# Nanobody mutations against 8-oxo-dGTP diphosphatase

The target is 8-oxo-dGTP diphosphatase from Verrucomicrobiales.

Target sequence: MLEVVCAVIVKDGRVLLCRRAAGSHLAGQWEFPGGKVEDGEGPEAALDREIREELGCRVEVGRPFVPVEHHYPEIAIRLRPYRCRLLDGAPEALEHEEIAWFAPGDLAEAGLAGADEGVAAQIGDLSRE

Starting nanobody, numbered sequentially along the chain: QVQLQESGGGLVQAGGSLRLSCAASGRTISSYDVGWFRQAPGKEREFVAAIDSIIGSTKYVDSVKGRFTISRDNSKNTVYLEMNSLKPEDTAVYYCGALYNSKYHGPVFDNMRYWGQGTQVTVSS

Structure prediction before any mutation:
Amino acid sequence: MLEVVCAVIVKDGRVLLCRRAAGSHLAGQWEFPGGKVEDGEGPEAALDREIREELGCRVEVGRPFVPVEHHYPEIAIRLRPYRCRLLDGAPEALEHEEIAWFAPGDLAEAGLAGADEGVAAQIGDLSRE
Amino acid sequence: QVQLQESGGGLVQAGGSLRLSCAASGRTISSYDVGWFRQAPGKEREFVAAIDSIIGSTKYVDSVKGRFTISRDNSKNTVYLEMNSLKPEDTAVYYCGALYNSKYHGPVFDNMRYWGQGTQVTVSS
């Protein structure tokens, strides 16, 4: 089981998604930013590192969402999502094709797949958190 | 952003061996799928071999299976292509390419974003 973290970065009632670089014939799929937890690394440290690498900004890591397990043919992953708040810096698409802010109501149409679908299903009214 | 530099090319007799290196800087190579590609004069660039960033799965074009081996050394921030039993048709400029892959989403080796400058491999008969 591969341990993976992702950030649900919230600003003005919206969440940040990142579009993956894709093959030549298709637009890349949207996803929550994040990545694998490295050996000897805690989840918050992994998330801080991944967000700096992918977006060039800093976030405060808040409450976790419910972990999502997903089985790919070659490996199973456990995705641990965390609510995050932007601390400083504007996010930039450093490793992704593009980034964009989505209202919770638009997440179903973003085409999220795999474990990211299970994360999106947990996102409701962001103003109360 | 990751920068890539190939080395290890050169002139070798048919049946000989070479090891190419793809050294990364600016970022750790451990977060990238890495592939080797080659381009002979007057031909399109073709896929040779790749290794994914997560589980180390490898893929090879059929013409090199059993002869070439791709490997990764994260401590040296480098990916290698060990080329054995070289043939004149292996003559080409070899490029390494990389695609960021920090979350597993299946093996995709066909749309590299970062490229090295290339290294010439020439196999004489």
């Amino acid at each position: 089981m591969l341990e993976v973290v992702c950030a649900v970065i919230v600003k003005d009632g919206r969440v940040l998604l990142c579009r993956r670089a894709a093959g030549s014939h298709l637009a890349g799929q949207w996803e929550f930013p994040g990545g694998k937890v490295e050996d000897g690394e805690g989840p918050e440290a992994a998330l801080d590192r991944e967000i700096r690498e992918e977006l060039g900004c800093r976030v405060e890591v808040g409450r976790p969402f419910v972990p999502v397990e997903h089985h790919y043919p070659e490996i199973a992953i456990r995705l641990r999502p965390y609510r995050c708040r932007l601390l400083d810096g504007a996010p930039e698409a450093l490793e992704h094709e593009e980034i964009a802010w989505f209202a919770p109501g638009d997440l179903a149409e973003a085409g999220l797949a795999g474990a990211d679908e299970g994360v999106a299903a947990q996102i409701g009214d962001l103003s109360r958190e | 952003q990751v920068q890539l530099q190939e080395s290890g090319g050169g002139l070798v007799q048919a049946g000989g061996s070479l090891r190419l290196s793809c050294a990364a800087s600016g970022r750790t190579i451990s977060s990238y799928d890495v592939g080797w590609f080659r381009q002979a004069p007057g031909k399109e660039r073709e896929f040779v071999a790749a290794i994914d960033s997560i589980i180390g799965s490898t893929k090879y074009v059929d013409s090199v299976k059993g002869r070439f081996t791709i490997s990764r050394d994260n401590s040296k921030n480098t990916v290698y292509l060990e080329m054995n039993s070289l043939k004149p048709e292996d003559t080409a400029v070899y490029y390494c390419g990389a695609l960021y892959n920090s979350k597993y989403h299946g093996p995709v080796f066909d749309n590299m974003r970062y490229w090295g400058q290339g290294t010439q491999v020439t196999v004489s008969s």

All structures and effects described here are computed predictions for the binding interface, not measurements.

## The CDR loops and the target's glutamates

If we swap in S31R, does the binder hold onto the target any differently?

Prediction: Yes, it holds on better. In CDR1, S31 only grazes the target's E53, whereas R31 forms salt bridges with E38, E50 and E53. A long, positive side chain probably suits this acidic patch as it stands, despite the target's R49 nearby. This mutant becomes the working design.

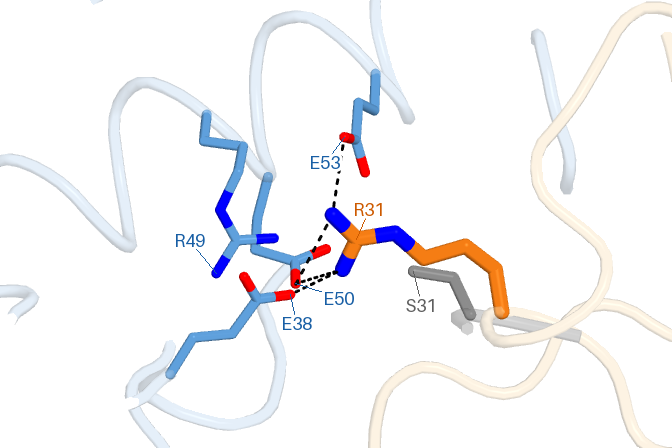
S31R beside target E38, R49, E50 and E53, with the old side chain gray, the new one orange and the target's residues blue. In every panel, a dashed line is a polar contact in that particular model; a bond that most other predictions lack is treated as absent in the text.

Statement: I54W with Y100R would impair recognition of the target. True?

Prediction: Not true; recognition improves. In CDR2, I54 rests on the target's L2, while the larger W54 covers L2, V4, G35 and K36 and makes a backbone hydrogen bond to K36. In CDR3, R100 replaces tyrosine's hydrogen bonds to target E50 and E54 with salt bridges to E50, E53 and E54. Either the broader packing or the added charge could explain the gain. Both mutations are carried forward.

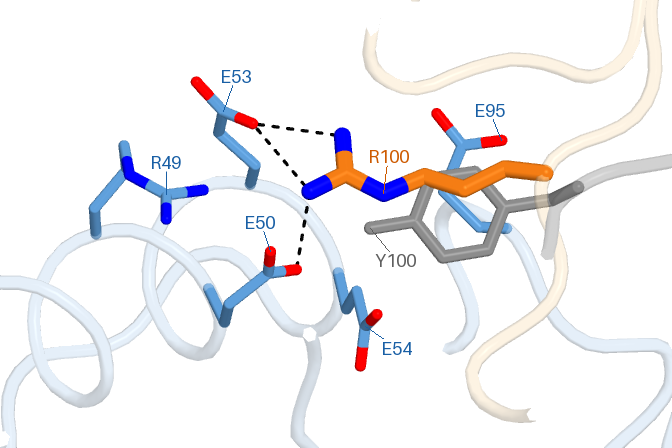
Y100R with target R49, E50, E53, E54 and E95.

Compare the Y32Q mutant with the working design: which binds the target more tightly?

Prediction: The working design does. Y32 in CDR1 lies against the target's E95 and hydrogen-bonds to it. Glutamine can also donate hydrogen bonds, but Q32 finds no lasting contact, perhaps because it lacks tyrosine's reach and flat ring. The mutation is dropped.

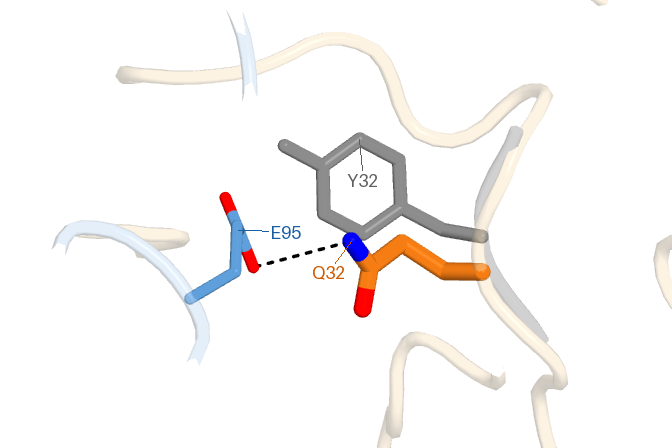
Y32Q with target E95.

True or false: Y32F with Y114F strengthens binding to the target.

Prediction: False; binding gets much weaker. Both binder tyrosines touch and hydrogen-bond to the target's E95, and Y114 also bonds to the backbone of L94. Neither phenylalanine keeps a stable contact. The missing hydroxyls seem to have held the rings in place, though we cannot divide the loss between them. Both tyrosines stay.

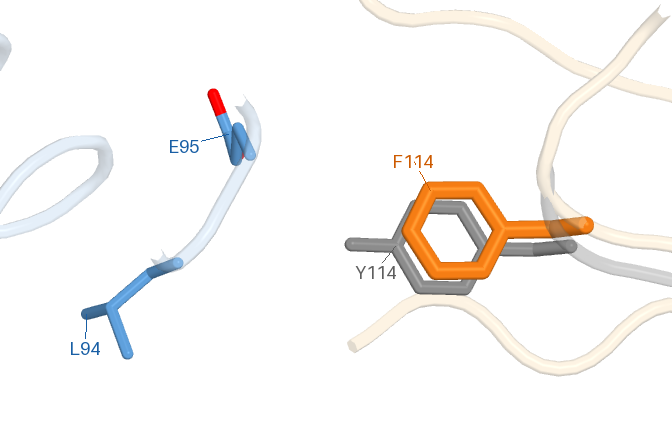
Y114F with target L94 and E95.

## Around the target's Y72, E95 and K36

Does the binder's grip change if we introduce I55T and Y104F?

Prediction: Not really; it is about the same. In CDR2, I55 touches the target's E74 and I75, while the smaller T55 keeps only I75. In CDR3, F104 preserves tyrosine's packing against target Y72 and I75, adding contact with E74 and a backbone hydrogen bond to Y72. The changes may be minor or may cancel. Neither is kept.

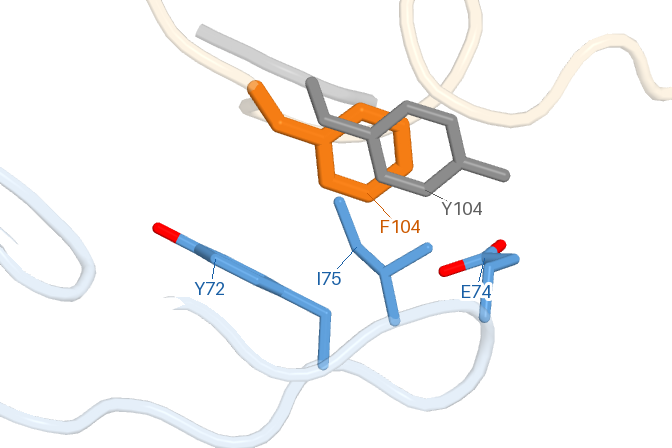
Y104F with target Y72, E74 and I75.

Statement: Y32G would impair recognition of the target. True?

Prediction: True, and by a large margin. Glycine has no side chain to replace Y32's packing and hydrogen bond with the target's E95, and it may also loosen CDR1. Glutamine, phenylalanine and glycine all lose this contact, suggesting that it takes ring and hydroxyl together. Y32 stays.

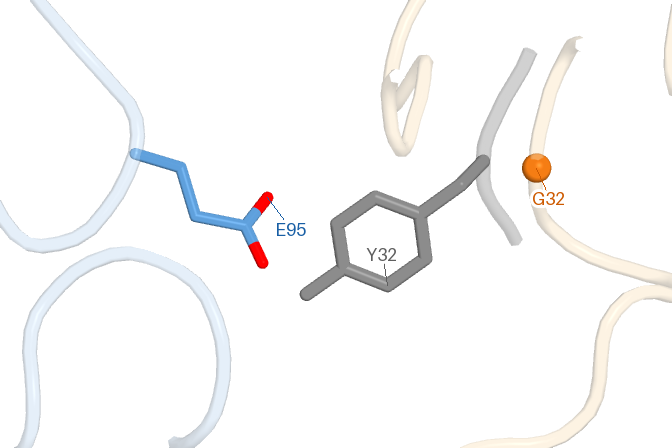
Y32G with target E95.

Which binds more tightly, the R31N mutant or the working design?

Prediction: Neither; they look equivalent. N31 gives up arginine's salt bridges to the target's E38 and E53 and merely brushes the patch. It also removes a positive charge from beside target R49, and the binder gains hydrogen bonds elsewhere, including one from S30 to target K36. With the binder's R100 now serving the same acidic patch, R31 may matter less than it first did. The working design retains it.

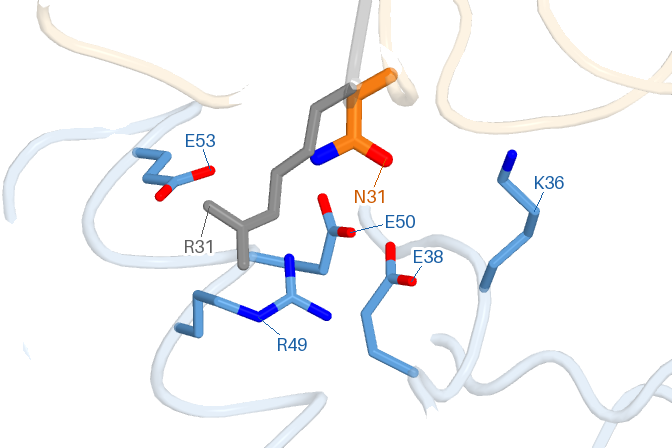
R31N with target K36, E38, R49, E50 and E53.

True or false: S53D with Y104D strengthens binding.

Prediction: False; binding weakens. D53 in CDR2 keeps serine's backbone hydrogen bond to the target's K36. D104 gains a salt bridge to target R20 and still touches Y72, but leaves I75 and sits near the acidic E31 and D116. The whole binder shifts, and its R31 loses both salt bridges. Charge repulsion and the missing ring are plausible causes, although S53D may contribute. Both mutations are discarded.

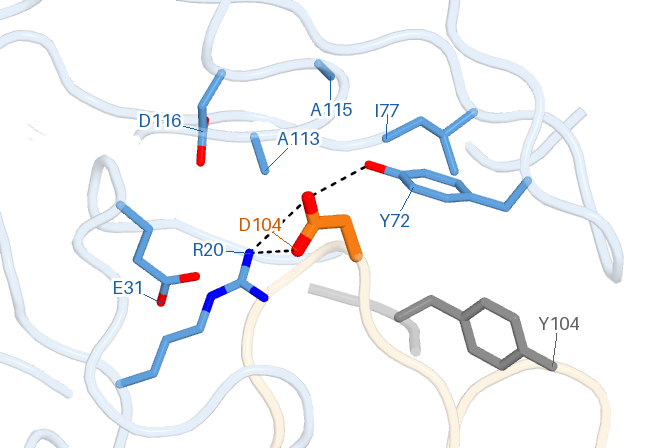
Y104D with target R20, E31, Y72, I77, A113, A115 and D116.

With L99W and R100N swapped in, does the binder hold on any differently?

Prediction: Yes, its hold weakens. In CDR3, L99 skims the target's A21 and A22, whereas W99 presses against R20. The neutral N100 touches and hydrogen-bonds to target E95 but loses arginine's salt bridges to E50, E53 and E54. Lost charge pairing is a likely cost, though the bulky tryptophan could share the blame. Neither is adopted.

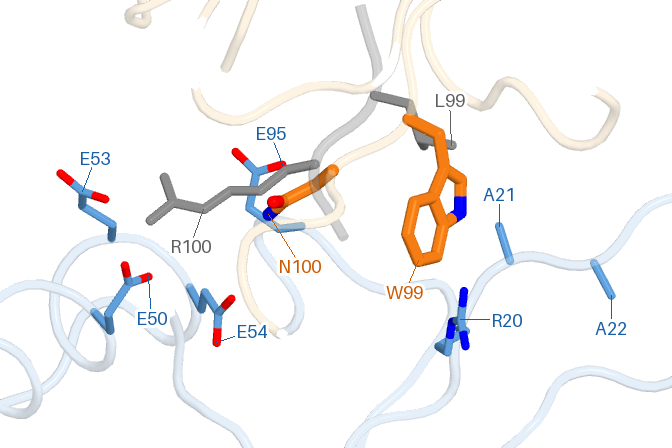
L99W and R100N with target R20, A21, A22, E50, E53, E54 and E95.

Statement: S30H with S102T would impair recognition. True?

Prediction: Not true; recognition stays steady. In CDR1, S30 has no regular partner, while H30 touches and hydrogen-bonds to the target's E38. In CDR3, S102 bonds to target E31, E54 and H96, but the branched T102 keeps only the bond to E31 and leans on H96. The binder's R100 also loses its salt bridge to target E54. Gains may offset losses, and the working design is unchanged.

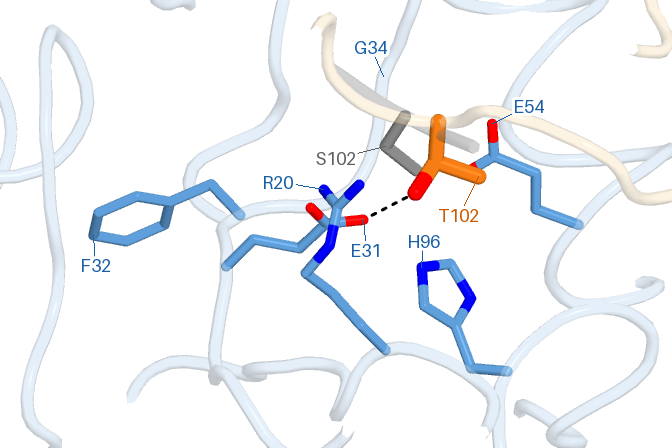
S102T with target R20, E31, F32, G34, E54 and H96.

## CDR3 along the target's strands and loops

Compare the K103M mutant with the working design: which binds more tightly?

Prediction: The K103M mutant. K103 lies against the target's E31 and forms a salt bridge with D116. M103 instead reaches V4 and L79 on the target's strands and makes a backbone hydrogen bond to R20. Burying a charge is costly, so a flexible, nonpolar side chain may gain more here than the salt bridge supplied. K103M joins the working design.

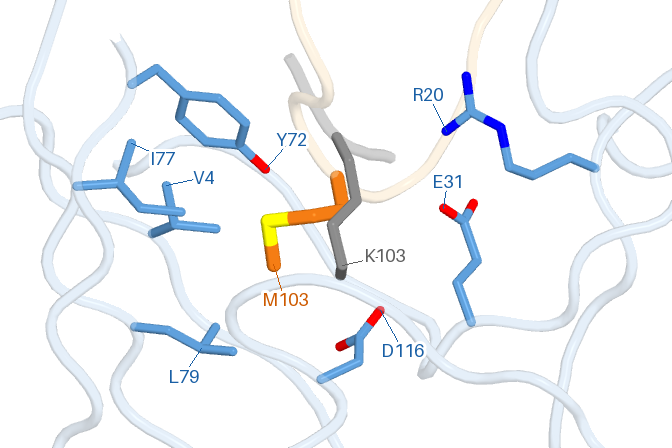
K103M with target V4, R20, E31, Y72, I77, L79 and D116.

True or false: N111T with Y114R strengthens binding.

Prediction: True, binding improves. T111 sits against the target's G23, as asparagine did. R114 keeps the hydrogen bond to the backbone of target L94 but loses tyrosine's contacts with E95. Elsewhere, the binder's M103 gains contact with target I77 and a backbone bond to E31. The mutated residues' own contacts do not explain the gain, and neither can be credited alone. Both are carried forward.

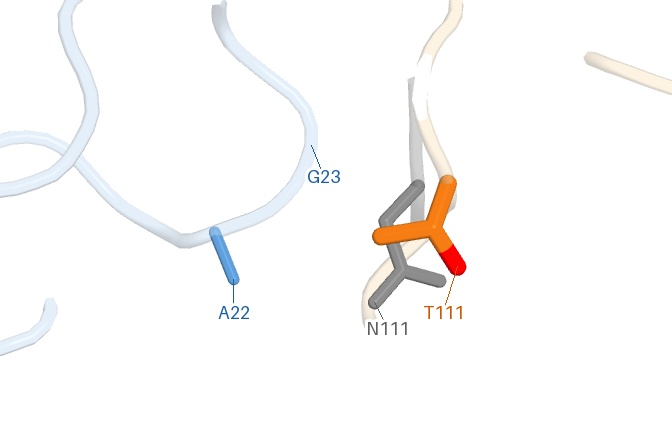
N111T with target A22 and G23.

If we now swap in Y104F alone, does the binder hold on any differently?

Prediction: Not really; it holds much as before. F104 loses tyrosine's hydrogen bond to the target's E74 but keeps the packing against Y72, E74 and I75 and the backbone bond to Y72. The hydroxyl therefore appears dispensable at this position. With no gain, Y104 stays.

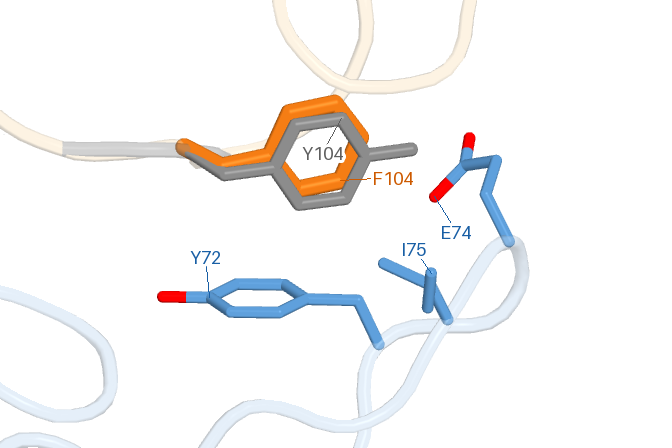
Y104F with target Y72, E74 and I75.

Statement: L99F with D110H would impair recognition. True?

Prediction: True; recognition suffers greatly. F99 presses against the target's R20 and A21, where leucine only grazed A21. H110 loses aspartate's faint contact with the target loop from G23 to H25. The binder's N101 trades its packing against target R20 for a hydrogen bond, and S102 loses its backbone bond to target E31. As with L99W, a ring at 99 may crowd CDR3, but neither mutation is tested alone. This pair is dropped.

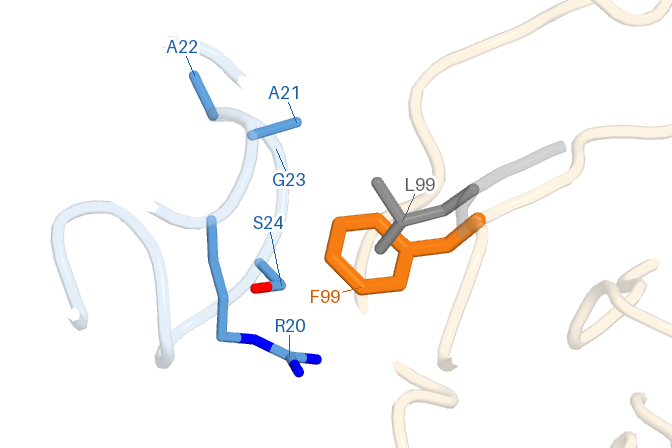
L99F with target R20, A21, A22, G23 and S24.

Which binds more tightly, the mutant with H105Y and G106S or the working design?

Prediction: The working design, by far. H105 nestles against the target's R20, L26 and A113, whereas Y105 moves to Y72, E74 and I75, the surface that the binder's Y104 uses in the working design. Position 106 moves the other way, from skirting target Y72 and E74 to skirting S24 and H25. This suggests that CDR3 rearranges, whether from the larger ring or the loss of glycine's flexibility. Neither mutation is kept.

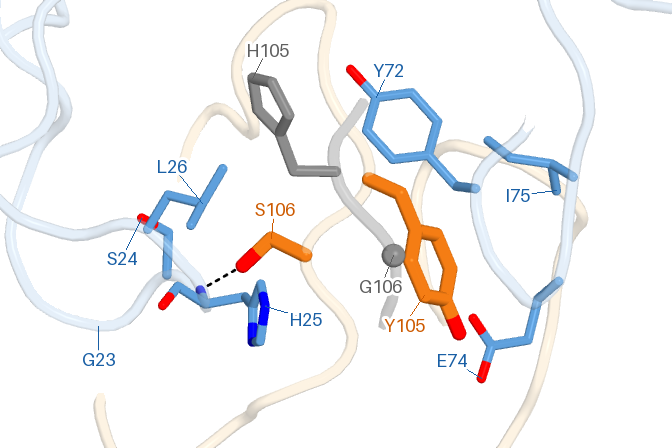
H105Y and G106S with target G23, S24, H25, L26, Y72, E74 and I75.

True or false: Y104L strengthens binding.

Prediction: False; binding gets weaker. L104 loses tyrosine's packing and hydrogen bonds around the target's Y72, E74 and I75, making only glancing contacts with residues such as E31, Y72 and I77. Since phenylalanine is tolerated and leucine is not, a flat aromatic ring seems to matter more than nonpolar character alone. Y104 remains.

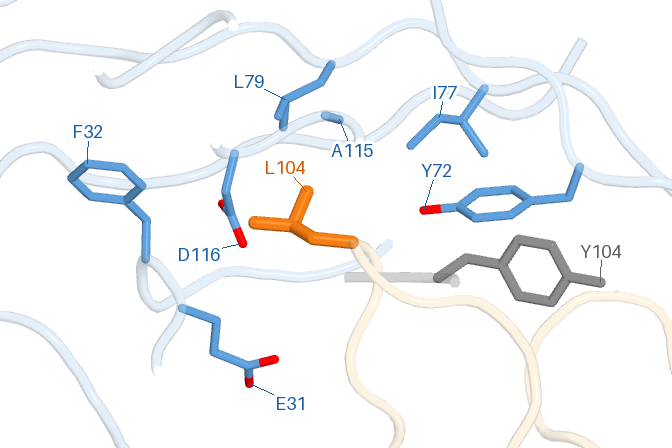
Y104L, with the old binder laid onto the new pose, beside target E31, F32, Y72, I77, L79, A115 and D116.

## The whole interface

The best design carries S31R, I54W, Y100R, K103M, N111T and Y114R. It is predicted to bind far better than the starting nanobody, and its interface is modelled with confidence.

Final sequence: QVQLQESGGGLVQAGGSLRLSCAASGRTISRYDVGWFRQAPGKEREFVAAIDSWIGSTKYVDSVKGRFTISRDNSKNTVYLEMNSLKPEDTAVYYCGALRNSMYHGPVFDTMRRWGQGTQVTVSS

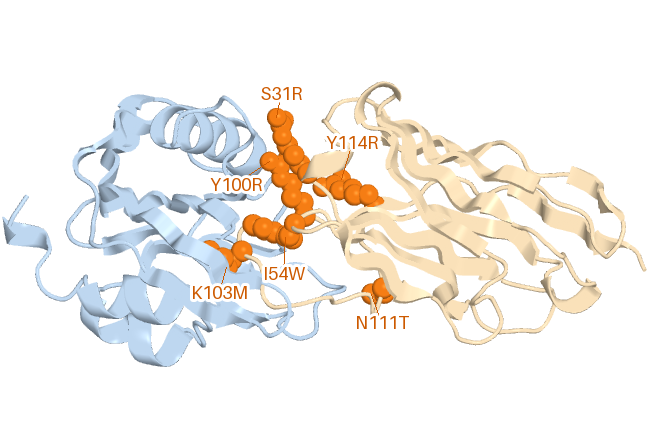
The final complex, with the target pale blue, the binder pale orange and the side chains that differ from the start as orange spheres.

The predictions favor positive charge facing the target's E50, E53 and E54, supplied by the binder's R100 and, less critically, R31. They favor tyrosine at binder position 32 for the target's E95, while arginine can replace the tyrosine at 114, at least alongside T111.

On the target's strands, they favor nonpolar bulk: the binder's W54 against L2 and V4, and M103 against V4, I77 and L79. Binder position 104 calls for an aromatic ring, tyrosine or phenylalanine, against target Y72 and I75. In the modelled interface, the binder's small S102 hydrogen-bonds to target E31, E54 and H96, and its H105 fits against R20, L26 and A113.

The predictions argue against replacing the binder's Y32 or removing the ring at 104. On the less direct evidence of paired mutations, they also discourage aspartate at 104, an aromatic residue at 99, loss of the charge at 100, and changing H105 and G106 together.